# Editing an antibody Fv against a Bacillus SH3 domain-containing protein

The target is an SH3 domain-containing protein from an unclassified Bacillus: MKKDVITKAGTINLGYSTASLGNGKYSVVMAATDTSKNRSSVTTTFVVKKVVKPKMGKVTVSRLNVRATTSTKSKVISTLKKNQSVTIVSTKGSWKKIKFGKATGYVSSKYIK

The starting Fv, numbered sequentially along each chain: VH: EVQLLESGGGLEQPGGSLRLSCVVSGFTGPIYYMNWVRQAPGKGLEWVAIIELPQGNKYHADSVKGRFTISRDDSKNTLFLQMNNLRAEDTAVYYCTTEVEIDGYIAMLFWGQGTLVTVSS VL: DIVMTQSPLSLPVSPGEPASISCRSTQSLLSGGYNYLDWYLQKPGQSPQLLIYLASNRFSGVPDRFSGSGSGTYFTLKISRVEAEDFGVYYCVQGLKDWSTFGQGTKLEIK

The predicted pose of the binder on its target:
């Protein structure tokens, strides 16, 4: 909480960064007290929704099965080699959905770095 | 309803320039690639340029490399093709197409109606 | 570069007859268990539409009279009984690279 002395009415630009905030809904309360101890406040809400940049991943094992669904019992649809680059599409538990070339599939998260 | 709308075609002289645009609407899923594909009168389809999303990697056919530049404006969901130093052999209908996921594969599912570019002295 | 070569370039067929179109690539399209070969149809006055992906999978709504086969460098599209809506130009397309390479096209036309 920061306090400033303001002697004139007007527009104030505080310039606070949101870089350290996690995703979520936040409120900013600006309160002012005059020399007669009269208090007023204005509340503004904002949403922090940071855009997640896409990630590239690399296969860390010599052979990595790519599966049709998020199960070790589902069909193996392809295999990847160590150091092969993939695009991480999403993460679902211990599985990552990946794009490899023009195909998609699921791999165990522990073998993608 | 998904729609791809090309614009910016027309008649130009050799050595001239044109800028094609393609606006994508009505699709809410991820788009993995956007392409320009052209078809000269009475000829087959020829890939021209591609941009990979979200990475932004760009590739151009050898026949247009150094003359054409693919680009995208994410804020307007618009694809562009800047065409410089035009030649008669660039005369074609230019299609915009998007590659989206189909059952674990990524293919050119949506196509525009095309815009005609004519390069003639 | 991957060059895609189709045969024949023109295929006259009467409705009700079968049709077969071949496609060769200068490089194997088999990678990671997939054959990266797609088939498109461009009907007269229309934009291309996807028919077959990964050599043998019919796209949604494509009739089962269309079938794709092949592996590596040689692929075939077959139509068991040609219907009126099947006429147009068929393209094979490699999807192994990020960019596409089209065959020359095969014009399926009324005999």

All structures and binding outcomes here are computed predictions, not measurements.

## The loops around target Lys99, Lys102 and Thr104

The first variant combines heavy-chain Gln55Lys/Gly104Val with light-chain Tyr34Asp. Gln55 rests on target Met56, Gly104 shares a backbone hydrogen bond with target Thr104, and Tyr34 touches target Ala103. Predicted binding is reduced. Lys55 and Val104 keep their predecessors' partners, but Asp34 has no stable contact, so losing the ring may contribute.

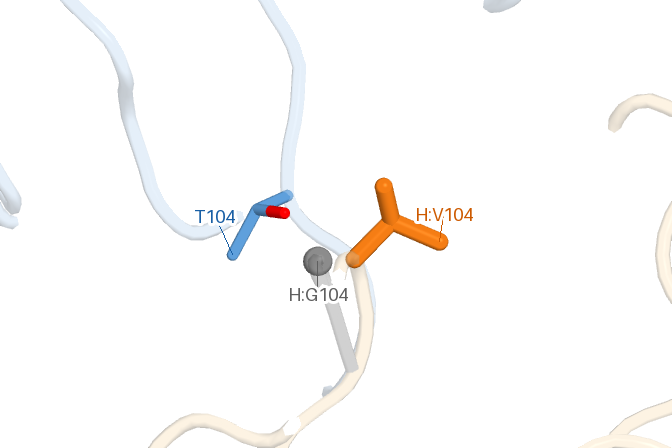
Heavy-chain Gly104Val beside target Thr104, with the old residue gray, the new one orange and the target blue. Dashes in these pictures mark polar contacts in a single prediction; the text counts only contacts that most of the models share.

Next come heavy-chain Tyr33Asp/Glu99Gln and light-chain Tyr36Asp. Tyr33 hydrogen-bonds to target Lys99 and lies against both it and target Lys102, which also pairs with Glu99 and touches Tyr36. Predicted affinity is far lower, and no reliable complex emerges. Extra acids seem a poor substitute for rings along the lysines' hydrocarbon stems, though a salt bridge is also removed.

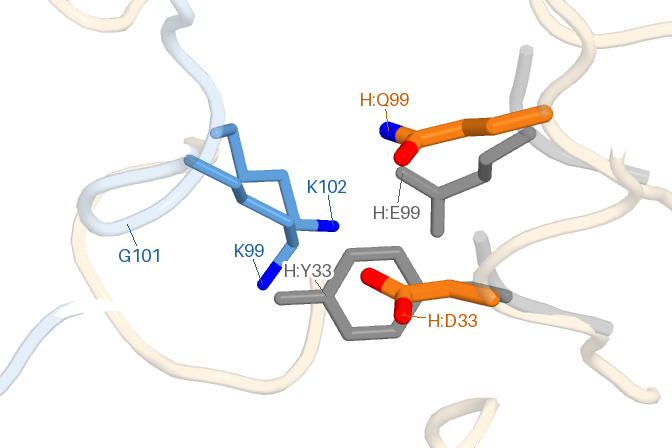
Heavy-chain Tyr33Asp/Glu99Gln overlaid on the earlier pose, near target Lys99 and Lys102.

Heavy-chain Tyr33Glu with light-chain Tyr36Leu replaces the same lysine-contacting rings while sparing heavy-chain Glu99. The modelled interaction gets much weaker, and the Fv's placement is uncertain. Retaining that glutamate evidently cannot make up for the tyrosines.

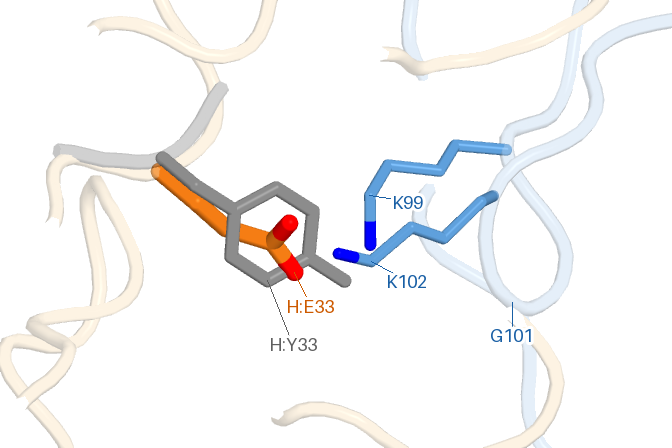
Heavy-chain Tyr33Glu overlaid on the earlier pose, near target Lys99 and Lys102.

Heavy-chain Tyr33Trp/Ile106Glu changes two residues lying against target Lys99 and Lys102; Ile106 also bonds to the latter's backbone. Predicted binding is sharply reduced, with no dependable structure to inspect. The larger ring may not fit, or glutamate may spoil the nonpolar packing.

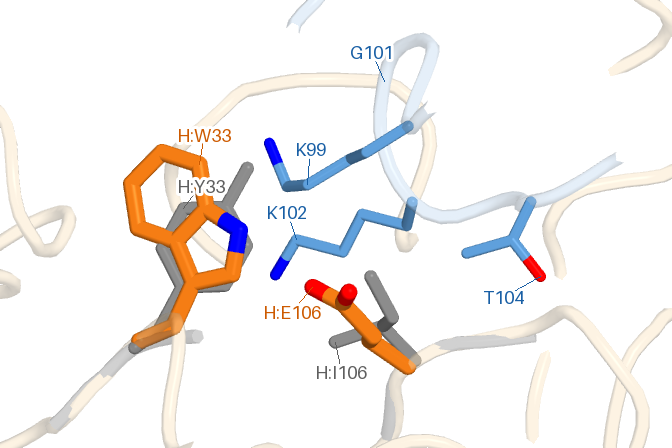
Heavy-chain Tyr33Trp/Ile106Glu overlaid on the earlier pose, near target Lys99, Lys102 and Thr104.

## CDR-H1 and its surroundings

In heavy-chain Tyr32Phe/Tyr105Arg, the outgoing tyrosines touch target Lys99 and Lys102, respectively. Predicted affinity is higher, making this the running best. Phe32 reaches target Pro54 and Val89 as well as Lys99, while Arg105 hydrogen-bonds to the backbone of target Lys102. Either could help: phenylalanine suits a nonpolar patch, and arginine is a good donor to carbonyls.

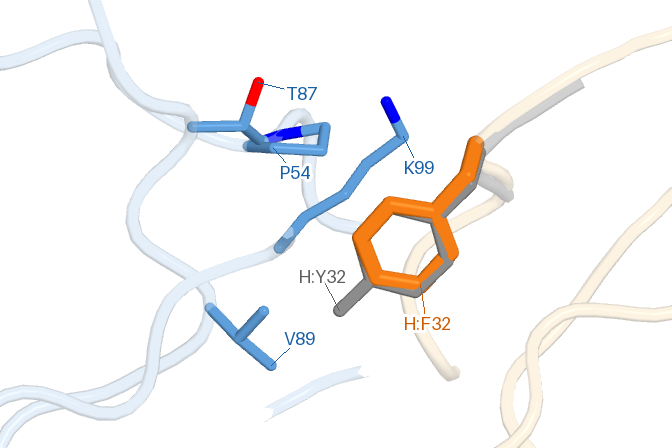
Heavy-chain Tyr32Phe among target Pro54, Thr87, Val89 and Lys99.

Onto that design go heavy-chain Phe27Gly/Ile31Val and light-chain Phe59Leu. Phe27 only grazes target Val51, Ile31 brushes target Pro54, and Phe59 has no regular partner. The modelled interaction gets stronger, and all three edits carry forward.

The Fv shifts. Gly27 bonds through its backbone to target Lys49, while Val31 meets target Val51 and pairs backbones with target Val52. Heavy-chain framework residues Val23, Val24 and Ser25 engage target Thr18, Val51 and Val47, although some older contacts go. Smaller side chains plausibly let the loop lie closer; Leu59 stays uninvolved in the contacts.

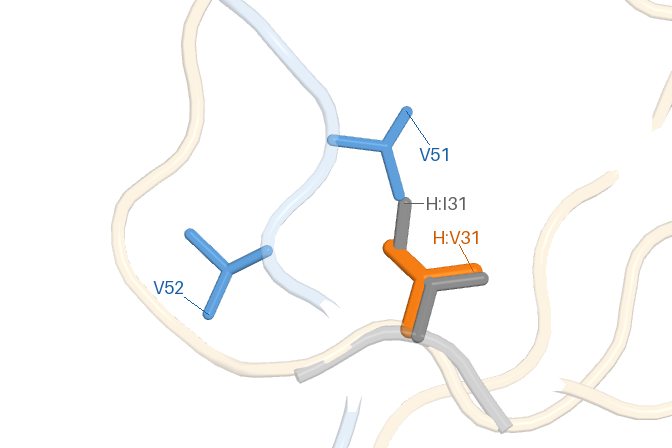
Heavy-chain Ile31Val beside target Val51 and Val52.

Heavy-chain Phe32Tyr/Gln55Ser edits the ring now seated on target Pro54, Thr87 and Val89, and the glutamine on target Met56. Predicted affinity is lower. Tyr32 keeps those neighbours, but Ser55 falls short of the methionine, and heavy-chain Gly27 loses its hydrogen bond. Lost packing or a hydroxyl in nonpolar surroundings could be responsible.

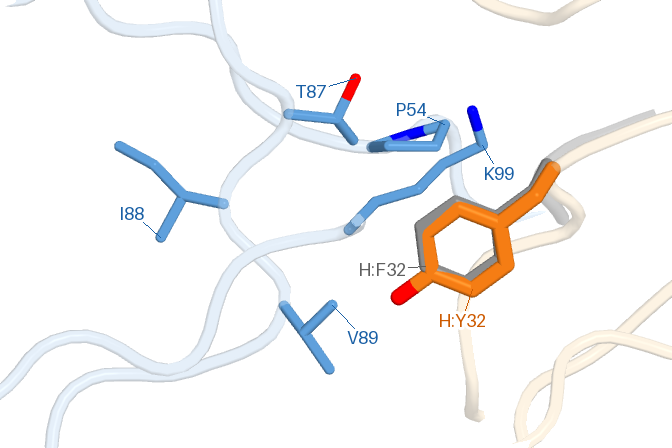
Heavy-chain Phe32Tyr near target Pro54, Thr87 and Val89.

## The lysine site, CDR-H2 and CDR-H3

Heavy-chain Tyr33Lys comes with light-chain Tyr36Phe. Tyr33 still lines target Lys99 and Lys102, while Tyr36 touches target Lys102 and Ala103 and bonds to the backbone of target Phe100. Predicted binding is greatly reduced. Phe36 keeps the packing without the bond. Lys33 sits near both target lysines, and the salt bridge from heavy-chain Glu52 to target Lys99 disappears, suggesting that repulsion compounds the loss of the ring.

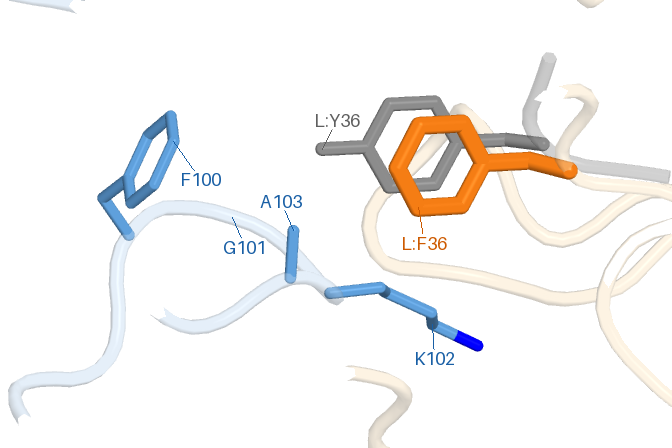
Light-chain Tyr36Phe near target Phe100, Lys102 and Ala103.

The next variant joins heavy-chain Pro54Gly/Ile102Val to light-chain Lys97Asn. The proline contacts target Lys53, Pro54 and Met56, the isoleucine has no stable partner, and the light-chain lysine skims target Lys102. The modelled interaction gets weaker. Gly54 retains only glancing contact, Val102 and Asn97 gain nothing, and light-chain Tyr34 loses a bond to the backbone of target Thr104. No single cause can be picked out.

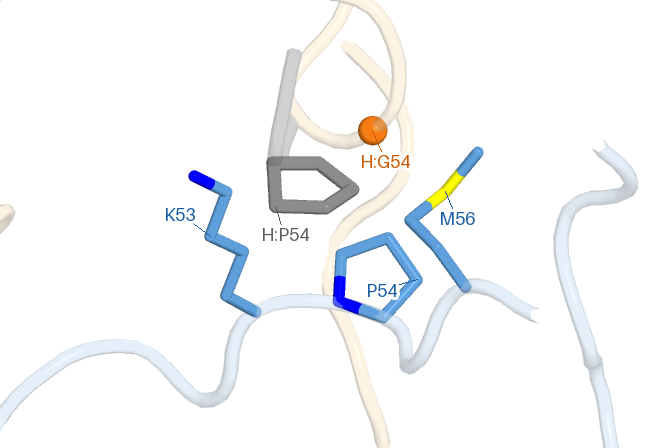
Heavy-chain Pro54Gly opposite target Lys53, Pro54 and Met56.

Heavy-chain Gly26Trp/Glu99Gln/Gly104Val alters a glycine grazing target Val47 and Lys49, the salt bridge to target Lys102, and the backbone partner of target Thr104. Predicted affinity is lower. Trp26 stays peripheral and Val104 keeps the backbone bond. Gln99 hydrogen-bonds to the lysine but cannot balance its charge, a likely cost.

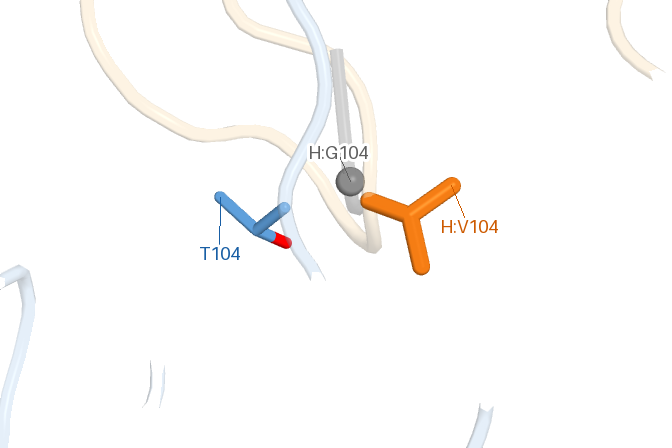
Heavy-chain Gly104Val beside target Thr104.

Heavy-chain Gly104Ser revisits that backbone partner, alongside light-chain Gly32Ser, whose glycine brushes target Ile77 and Phe100. Predicted binding is essentially unchanged, and neither edit is kept. Ser104 preserves the bond and Ser32 settles against target Phe100. New contacts may offset the hydrogen bonds lost by light-chain Tyr34 and Tyr36.

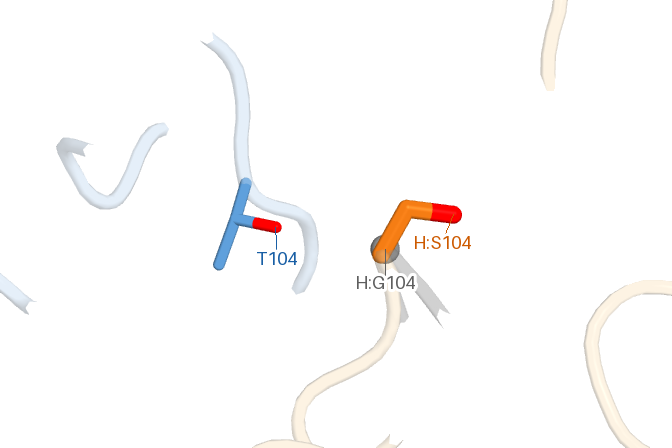
Heavy-chain Gly104Ser beside target Thr104.

## Along target Val47 to Pro54, and across to CDR-L1

In heavy-chain Gly29Val/Leu53Trp, both old residues make only faint contact, Gly29 with target Val52 and Leu53 with target Val51 and Pro54. The modelled interaction gets weaker. Val29 adds nothing, and although Trp53 leans on target Lys53, heavy-chain Val23, Ser25 and Gly27 lose contacts. Added bulk may lift that segment away.

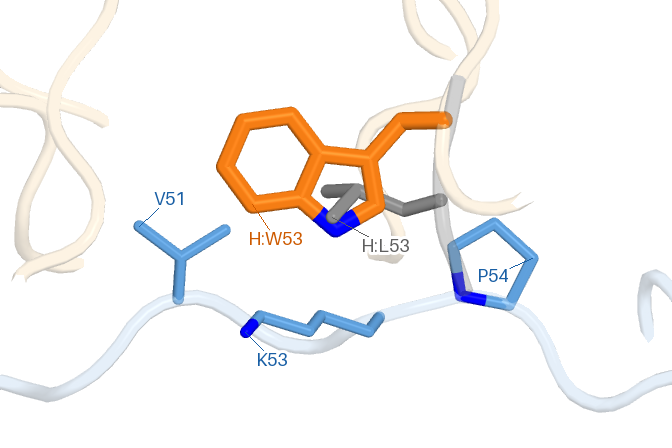
Heavy-chain Leu53Trp near target Val51, Lys53 and Pro54.

Heavy-chain Thr28Val/Phe32Val/Ile106Val follows. Thr28 skims target Lys49 and Val52, Phe32 covers the patch around target Val89, and Ile106 lines target Lys99 and Lys102. Predicted affinity is far lower, and the Fv cannot be placed reliably. Shrinking two packing residues together probably leaves both sites underfilled.

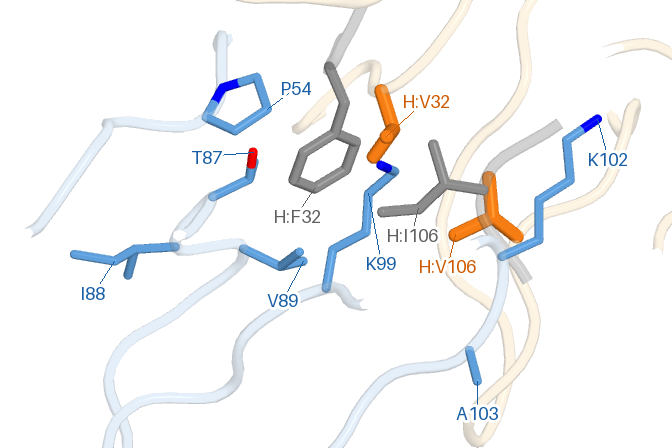
Heavy-chain Phe32Val/Ile106Val with target Pro54, Val89, Lys99 and Lys102.

Heavy-chain Gly26Asp and light-chain Tyr36Arg replace the glycine near target Val47 and Lys49 and the ring contacting target Phe100, Lys102 and Ala103. Predicted affinity stays about level, so the running best stands. Asp26 touches target Val52, and Arg36 keeps the bond to the target Phe100 backbone without the packing. That ring therefore appears replaceable.

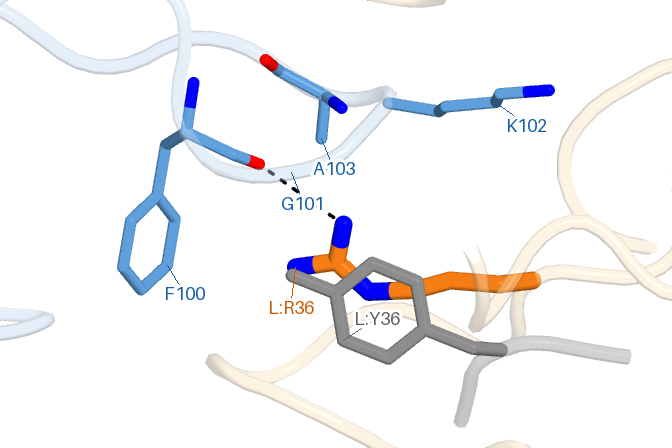
Light-chain Tyr36Arg near target Phe100, Lys102 and Ala103.

Heavy-chain Val31Ile/Phe32Asn changes the valine against target Val51 and Val52 and the ring on target Pro54, Thr87 and Val89. The modelled interaction gets much weaker. The Fv moves, neither new residue holds a contact, and heavy-chain residues 23 to 25 lose their grip. Small, polar asparagine seems ill suited to the patch, though isoleucine may contribute.

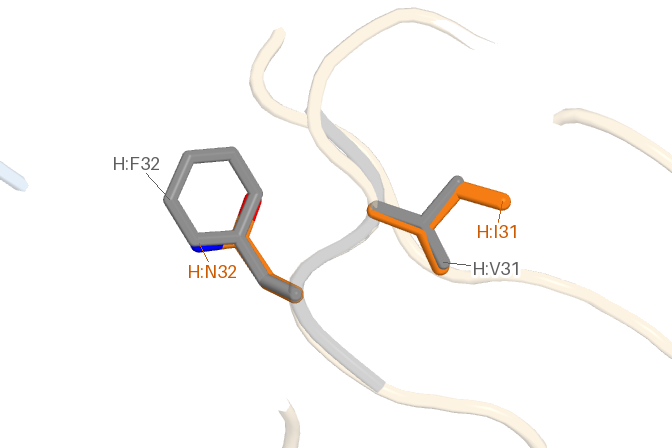
Heavy-chain Val31Ile/Phe32Asn, with the old binder overlaid on the new pose.

Heavy-chain Pro54Gly returns, now with light-chain Tyr36Asn. The proline sits on target Lys53, Pro54 and Met56, and the tyrosine contacts target Phe100, Lys102 and Ala103. Predicted binding is improved, and both edits enter the running best. Gly54 scarcely reaches the target and Asn36 has no lasting contact, so the contacts do not explain the gain. Given its earlier showing, the glycine cannot be credited alone.

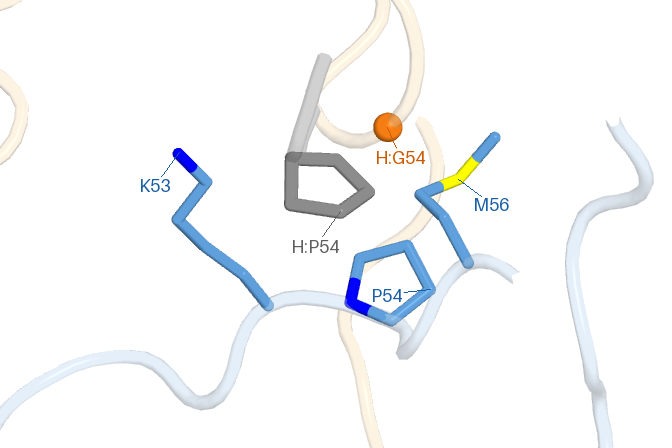
Heavy-chain Pro54Gly facing target Lys53, Pro54 and Met56.

Heavy-chain Gly29Val/Val31Ile/Gly104Phe enlarges a glycine grazing target Val52 and the backbone partners of target Val52 and Thr104. Predicted affinity is lower. Both pairings survive, Val29 stays marginal, and Phe104 reaches target Lys97, but heavy-chain Gly27 and light-chain Tyr34 lose hydrogen bonds. Extra bulk may again disturb neighbouring contacts.

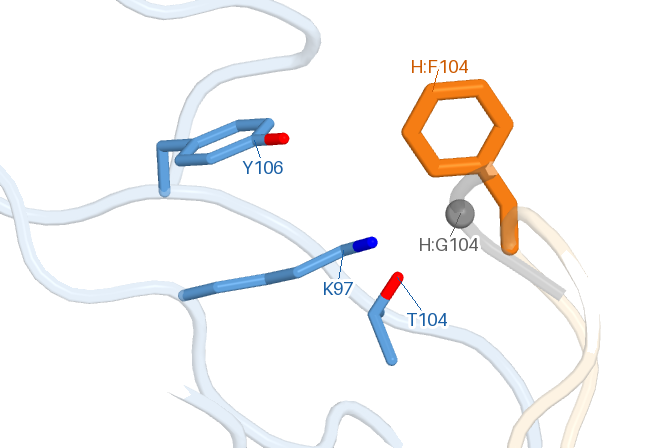
Heavy-chain Gly104Phe near target Lys97, Thr104 and Tyr106.

## The whole interface

The overall best design carries heavy-chain Phe27Gly/Ile31Val/Tyr32Phe/Pro54Gly/Tyr105Arg and light-chain Tyr36Asn/Phe59Leu. Its predicted binding is greatly improved over the start, and its interface is modelled with confidence.

Its sequence: VH: EVQLLESGGGLEQPGGSLRLSCVVSGGTGPVFYMNWVRQAPGKGLEWVAIIELGQGNKYHADSVKGRFTISRDDSKNTLFLQMNNLRAEDTAVYYCTTEVEIDGRIAMLFWGQGTLVTVSS VL: DIVMTQSPLSLPVSPGEPASISCRSTQSLLSGGYNNLDWYLQKPGQSPQLLIYLASNRLSGVPDRFSGSGSGTYFTLKISRVEAEDFGVYYCVQGLKDWSTFGQGTKLEIK

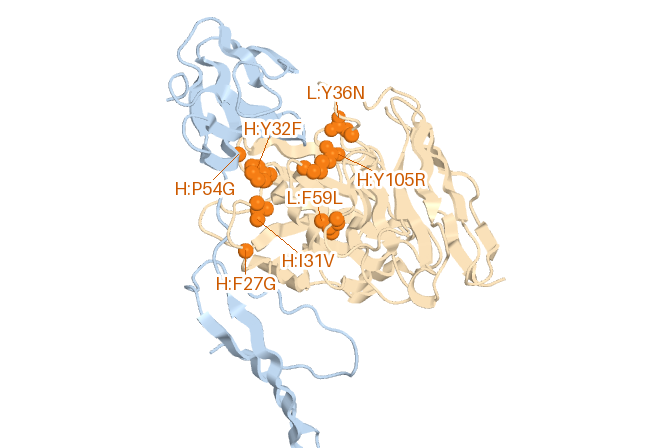
The final complex, with the target pale blue, the binder pale orange and side chains that differ from the start as orange spheres.

The predictions favor meeting this target's lysines with both charge and packing. Heavy-chain Glu52, Glu99 and Glu101 pair with target Lys99, Lys102 and Lys97, respectively, while heavy-chain Tyr33 and Ile106 line the first two. Every variant replacing either packing residue fares far worse, although none changes it alone. Nearby, heavy-chain Arg105 and a small residue at heavy-chain 104 bond to the target backbone, whereas light-chain 36 needs no ring.

They also favor phenylalanine at heavy-chain 32, over target Pro54, Thr87 and Val89, and compact residues at heavy-chain 27, 29 and 31, where the loop follows target Lys49 to Val52. On this evidence, avoid positive charge at heavy-chain 33 or trading its ring for an acid, neutralizing heavy-chain Glu99, shrinking heavy-chain 32, and adding bulk where the two backbones meet.